User: A loop glycine just past a helix marks this site on a DUF2470 domain-containing protein from Actinomycetes. How does this nanobody meet it?

Target: MTGRPHRTAPDDAGHPSDADPGKPLDADAGQPFDADTVHAVCRHMNADHADDSLLICRTLGGCPDATRARATGLDADGMDFAVAVAGIEVPVRIPFARRISERAEIRQEVVRMYEQACDALGVPPRSAERNSRSRPGLK

Starting nanobody: EVQLVESGGGLVQAGGSLRLFCAASGFTVSNGLFAWLRQAPGKRREWVALINSLDQTYYADSVKDRFTISRDNAKNTVSLQMNSLKPEDTAIYFCARLSRGDKALWGQGTQVTVSS

Predicted starting complex, target first:
Amino acid sequence: MTGRPHRTAPDDAGHPSDADPGKPLDADAGQPFDADTVHAVCRHMNADHADDSLLICRTLGGCPDATRARATGLDADGMDFAVAVAGIEVPVRIPFARRISERAEIRQEVVRMYEQACDALGVPPRSAERNSRSRPGLK
Amino acid sequence: EVQLVESGGGLVQAGGSLRLFCAASGFTVSNGLFAWLRQAPGKRREWVALINSLDQTYYADSVKDRFTISRDNAKNTVSLQMNSLKPEDTAIYFCARLSRGDKALWGQGTQVTVSS
Repeated sequence: MTGRPHRTAPDDAGHPSDADPGKPLDADAGQPFDADTVHAVCRHMNADHADDSLLICRTLGGCPDATRARATGLDADGMDFAVAVAGIEVPVRIPFARRISERAEIRQEVVRMYEQACDALGVPPRSAERNSRSRPGLK
Repeated sequence: EVQLVESGGGLVQAGGSLRLFCAASGFTVSNGLFAWLRQAPGKRREWVALINSLDQTYYADSVKDRFTISRDNAKNTVSLQMNSLKPEDTAIYFCARLSRGDKALWGQGTQVTVSS
């Protein structure tokens, strides 16, 4: 991608894109997932994989005492959760191993995070997750 | 015997800075999940900043890039550096430890007043 990562990017006076690892996540930065995709992934996680989200947030999310975790969003660089700890809902963001651009990569990253959480807790991952071919939200 | 005590609040002009401290007694701040919350008059308490057991930090959008939460294990404190203060930041600021169980451990709060 040597040419022009954002040929149509706006001139963007006032964009607050300073903080971080050099990734340009502005509104025009080529966010690869539209709102419908983000909502569908979060709904699937919350309906069918809430326990996985909790394990991920307890380990990779640094909230070992969390009692619930709800997926609230994602972008090319990570997934966001709202996590209940001690009766208070707090944010957690789990970065992906690398910036992604394809829907299939979301599922790969969720599986990776789940497997890492299982490893950190010393529990075996579900065999159905490893054997699944194509599931509506997650692998 | 186990408690959190906030300090460092006060009156400051808009654009100014304050640093709040949250001192823990009876337990250590290392590896703990700590949050700063604030409550303006007539409003619900809202979270402001969080530092988790991996030292990852999170901020409410209204304070992002202006506030910094940090942990000092040697002094057994959690602090909140508040820069570029606005009148909308006026509130009682509370430190909380969020741990196993149903209840957070709260401090008594410290008042921050930002005048225009």

Expert: That glycine, target Gly62, has no side chain, leaving its backbone accessible. Nanobody Asn52 and Ser53 hydrogen-bond to the backbone of target Gly61 and Gly62, respectively, while Leu33, Trp47, Leu50, Tyr58, Leu98 and Trp106 rest on a largely hydrophobic patch alongside. All structures and binding effects here are computed, not measured. Numbering is sequential along each chain, and substitutions always belong to the nanobody.

User: What does p.Gln56Thr do?

Expert: Predicted affinity is lower, so the parent sequence stays. Gln56 in CDR2 grazes target Leu60, Gly61 and Gly62, whereas threonine makes no lasting contact, probably because it is too short.

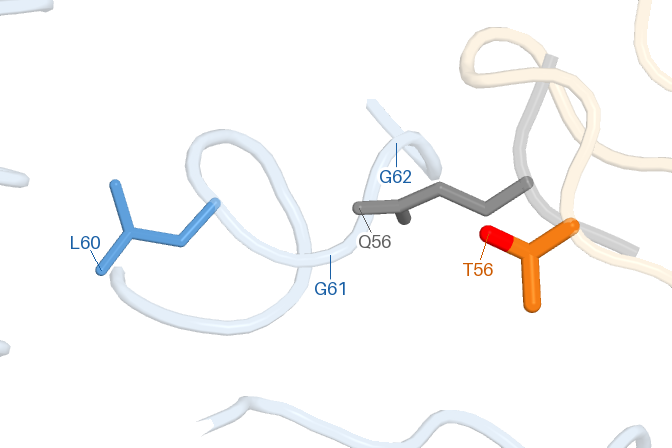
The p.Gln56Thr site beside target Leu60, Gly61 and Gly62, with the old side chain gray, the new one orange and the target blue. Each close-up shows one of several predicted models, with close polar atoms joined by dashes; a bond that most other predictions lack is treated as absent in the text.

User: And p.Leu50Ala + p.Gln56Leu + p.Asp102Gly?

Expert: This variant has much lower predicted affinity and cannot be placed reliably. In the parent sequence, Leu50 leans on target Val90, while Gln56 and Asp102 only skim the surface. Alanine may leave a hydrophobic gap, but its effect is not isolated.

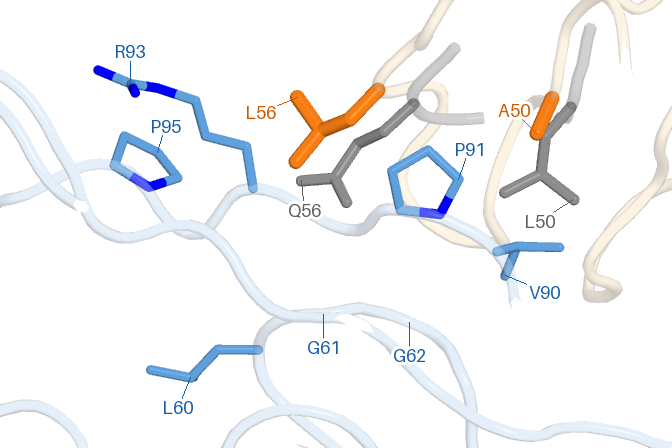
The p.Gln56Leu and p.Leu50Ala sites near target Leu60 to Gly62, Val90 and Pro91.

User: What about p.Tyr58Ser?

Expert: Predicted affinity is far lower, with no dependable pose. Tyr58 lies along the target strand at Pro91, Val92 and Arg93, hydrogen-bonding to the Arg93 backbone. Serine keeps a hydroxyl but presumably lacks the ring's reach and surface.

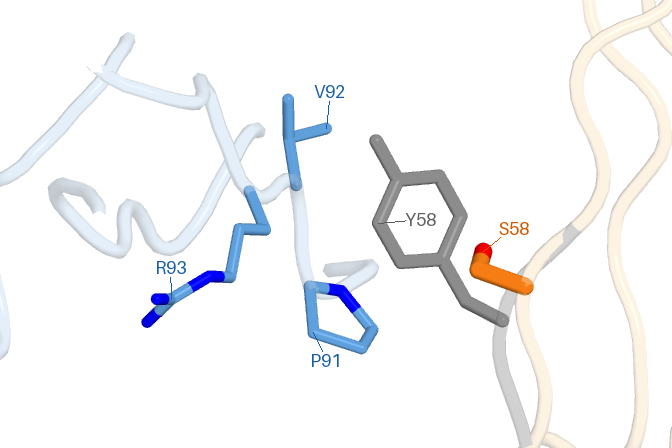
The p.Tyr58Ser site against target Pro91, Val92 and Arg93.

User: How does p.Thr57Ile fare?

Expert: Predicted affinity is higher, and this becomes the parent sequence. Neither side chain at this CDR2 position touches the target steadily. Leu33 even loses target Val85, and Leu98 loses target Ala86, though both contacts later return. The contacts do not explain the gain.

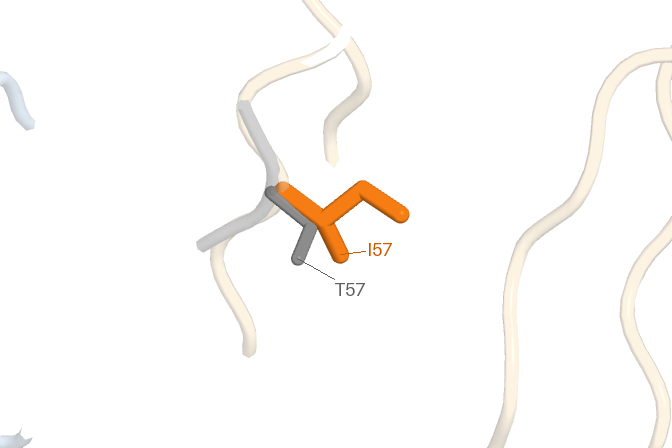
The p.Thr57Ile site, with no target residue close enough to draw.

User: What happens with p.Ser53Ala + p.Arg100Lys + p.Lys103Thr?

Expert: The variant has higher predicted affinity, and all three carry forward. Ala53 gives up serine's extra hydrogen bond to target Gly62 but keeps the backbone-to-backbone one and nestles against Gly62 and Pro64, which may suit a methyl group. Lys100 rests on target Asp65 without arginine's backbone hydrogen bond, and position 103 still brushes Ala86. Credit cannot be divided.

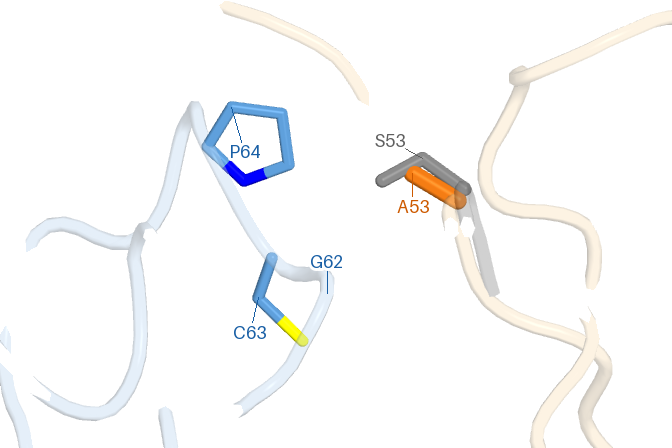
The p.Ser53Ala site beside target Gly62, Cys63 and Pro64.

User: And p.Asn52Ser + p.Leu98Lys + p.Ser99Ala + p.Asp102Val?

Expert: Predicted affinity is much lower, and the binding mode is uncertain. Asn52 bonds to target Gly61, and Leu98 in CDR3 covers target Val85, Ala86 and Ile88; the other two are peripheral. A shortened hydrogen-bond partner or a charge on that greasy patch could each be costly.

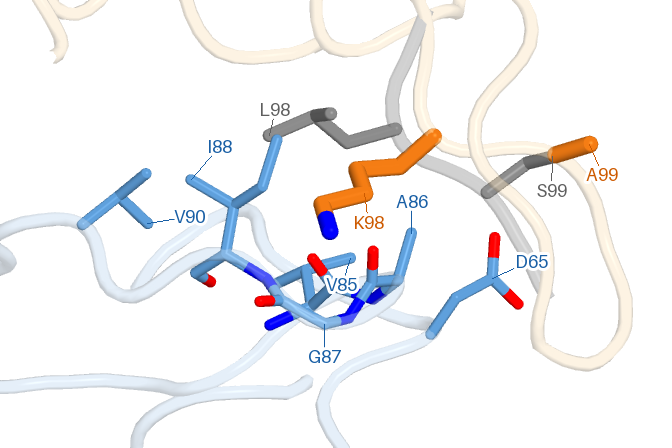
The p.Leu98Lys and p.Ser99Ala sites near target Asp65, Val85, Ala86 and Ile88, with the variant laid onto the earlier pose.

User: What of p.Leu54Thr + p.Gln56Ile + p.Tyr58Phe + p.Asp102Trp?

Expert: Far lower affinity is predicted, without a trustworthy pose. Threonine offers less surface than Leu54, which sits on target Leu60 and Gly62, and phenylalanine lacks the hydroxyl that likely links Tyr58 to target Arg93. The lightly touching positions 56 and 102 change too, so the cause stays open.

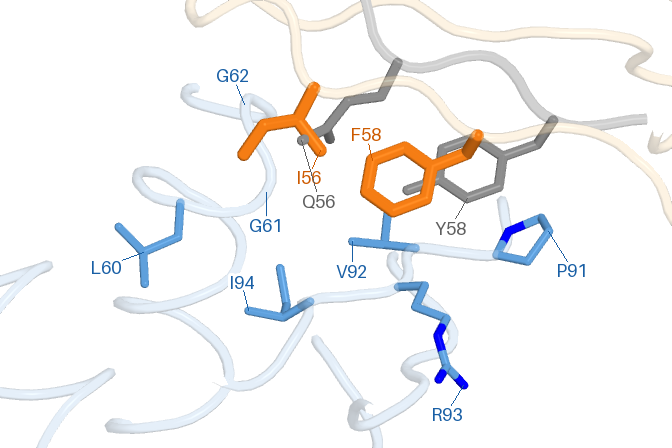
The p.Tyr58Phe and p.Gln56Ile sites near target Pro91 to Arg93 and Leu60 to Gly62.

User: How about p.Gly32Glu + p.Phe34Ile + p.Ser99Gly + p.Lys100Pro?

Expert: Predicted affinity is higher, making this the parent sequence. CDR1 positions 32 and 34 have no steady contact before or after. Gly99 drops serine's faint touch on target Val85, Pro100 merely grazes Asp65, and Leu50 gains target Pro91. Glycine and proline might reshape CDR3 favorably, but no substitution is isolated.

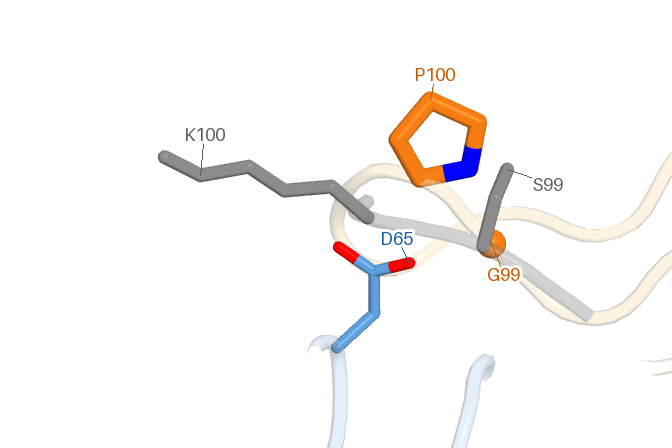
The p.Ser99Gly and p.Lys100Pro sites near target Asp65.

User: And p.Leu54Met + p.Gly99Asp + p.Gly101Tyr?

Expert: Here predicted affinity is much lower, and no reliable pose emerges. Methionine replaces the branched leucine on target Leu60 and Gly62. Both glycines skirt target Asp65 and Ala86, where side chains might crowd the loop and aspartate could meet a like charge.

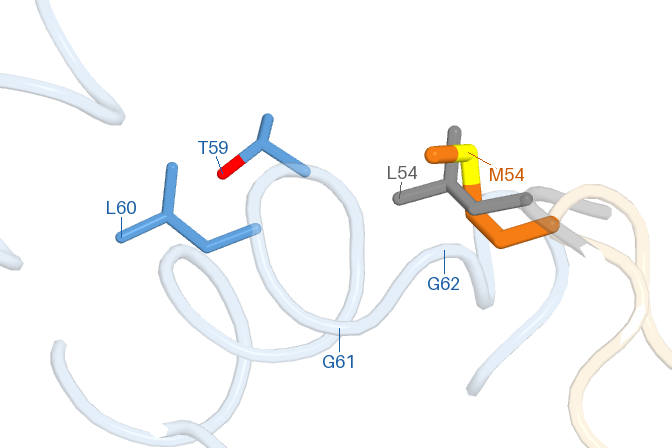
The p.Leu54Met site beside target Thr59 to Gly62.

User: What does p.Leu33Met + p.Ala53Gly + p.Leu98Phe + p.Asp102Glu give?

Expert: It gives far lower predicted affinity. Met33 keeps target Cys63 but loses Val85, Gly53 loses Pro64 and the Gly62 hydrogen bond, and Phe98 retains leucine's partners. Leu50 also leaves target Pro91, and Trp106 leaves Ile88. Glu102 adds hydrogen bonds to target Thr67 and the Ala86 and Gly87 backbone, and Pro100 settles on Asp65, but these peripheral gains apparently cannot offset the central losses.

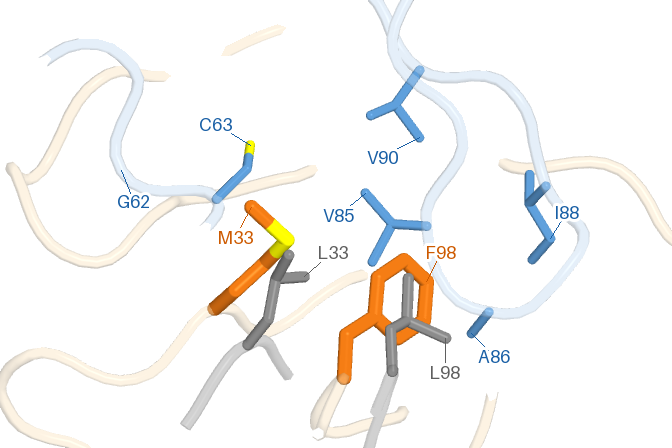
The p.Leu98Phe and p.Leu33Met sites near target Cys63, Val85, Ala86 and Ile88.

User: And p.Leu33Tyr + p.Gly99Ile + p.Gly101Asn?

Expert: Predicted affinity is much lower, with the placement in doubt. Leu33 fits against target Cys63 and Val85, where tyrosine may be too bulky, although replacing the CDR3 glycines could matter as much.

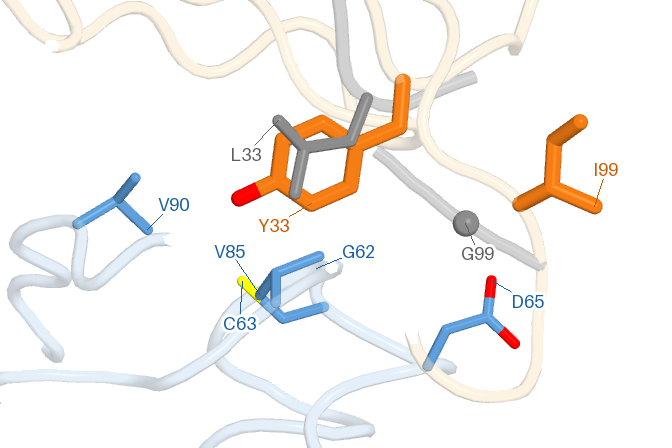
The p.Leu33Tyr and p.Gly99Ile sites near target Cys63, Asp65 and Val85.

User: What about p.Leu50Met + p.Asn52Leu + p.Leu98Met + p.Gly101Asn?

Expert: The prediction is far lower affinity and no settled pose. Leucine cannot reproduce the Asn52 side-chain hydrogen bond to target Gly61. Flexible methionines also replace the leucines on target Val90 and Pro91 and around Val85, and Gly101 changes, so blame is unclear.

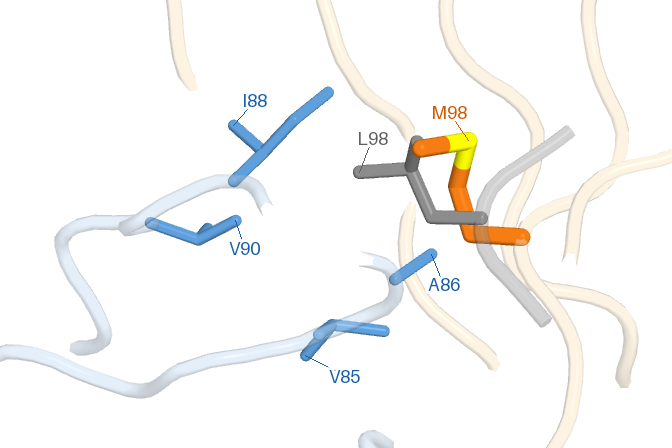
The p.Leu98Met site near target Val85, Ala86, Ile88 and Val90.

User: How does p.Asn52His fare?

Expert: Predicted affinity is much lower. Histidine loses the Gly61 hydrogen bond and only skims target Gly61 to Cys63, Pro91 and Val92. Nanobody Leu33, Ala53 and Leu54 lose target Cys63, Pro64 and Leu60, respectively. This single substitution suggests that asparagine's compact amide seats the neighboring residues too.

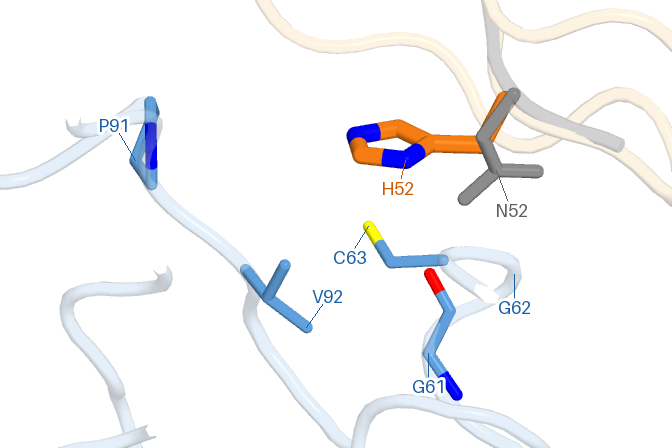
The p.Asn52His site near target Gly61 to Cys63, Pro91 and Val92, with the old binder laid onto the new pose.

User: And p.Asn52Leu + p.Gly101Phe + p.Thr103Ser?

Expert: This variant has far lower predicted affinity and an uncertain pose. Losing the amide beside target Gly61 is a plausible cause, though both CDR3 positions that brush target Ala86 change with it.

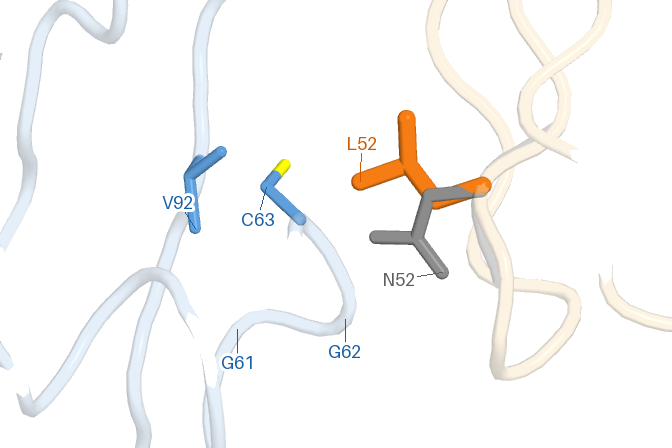
The p.Asn52Leu site near target Gly61, Gly62, Cys63 and Val92.

User: What happens with p.Leu54Phe + p.Pro100Tyr + p.Ala104Asp?

Expert: Predicted affinity is much lower, with no credible placement. Rings replace Leu54, on target Leu60 and Gly62, and Pro100, near target Asp65, while a charge arrives near Ala86. Any of these could disturb the fit.

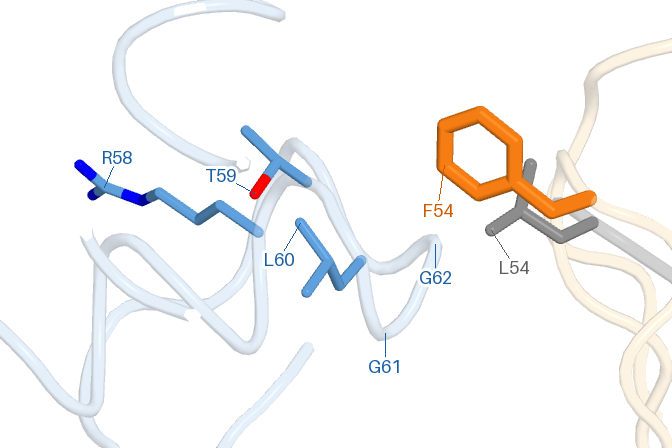
The p.Leu54Phe site beside target Arg58 to Gly62.

User: Which design is best overall?

Expert: The one carrying p.Gly32Glu + p.Phe34Ile + p.Ser53Ala + p.Thr57Ile + p.Ser99Gly + p.Arg100Pro + p.Lys103Thr. Its predicted affinity is far higher than the start's, and its interface is confidently modelled, with Gln56 hydrogen-bonding to the target Leu60 backbone.

Final nanobody: EVQLVESGGGLVQAGGSLRLFCAASGFTVSNELIAWLRQAPGKRREWVALINALDQIYYADSVKDRFTISRDNAKNTVSLQMNSLKPEDTAIYFCARLGPGDTALWGQGTQVTVSS

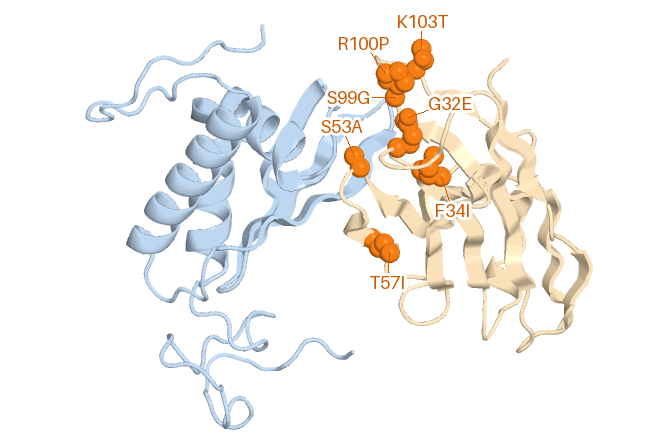
The final complex, with the target pale blue, the nanobody pale orange and side chains differing from the start as orange spheres.

User: What does this target want from a binder?

Expert: The predictions favor hydrogen bonds to the backbone of target Leu60, Gly61 and Gly62, supplied by nanobody Gln56, Asn52 and the main chain of a small Ala53. They also favor Tyr58 along target Pro91 to Arg93. Shortening 56 or 58, or putting histidine at 52, each lowers predicted affinity on its own.

The best model covers the hydrophobic surface with leucines at 33, 50, 54 and 98 and tryptophans at 47 and 106, and needs no salt bridge to target Asp65. Replacing those leucines, or adding side chains at Gly99 and Gly101, appears worth avoiding, though that evidence comes only from combined substitutions. The predicted gains come from variants that preserve this core and mostly alter its surroundings.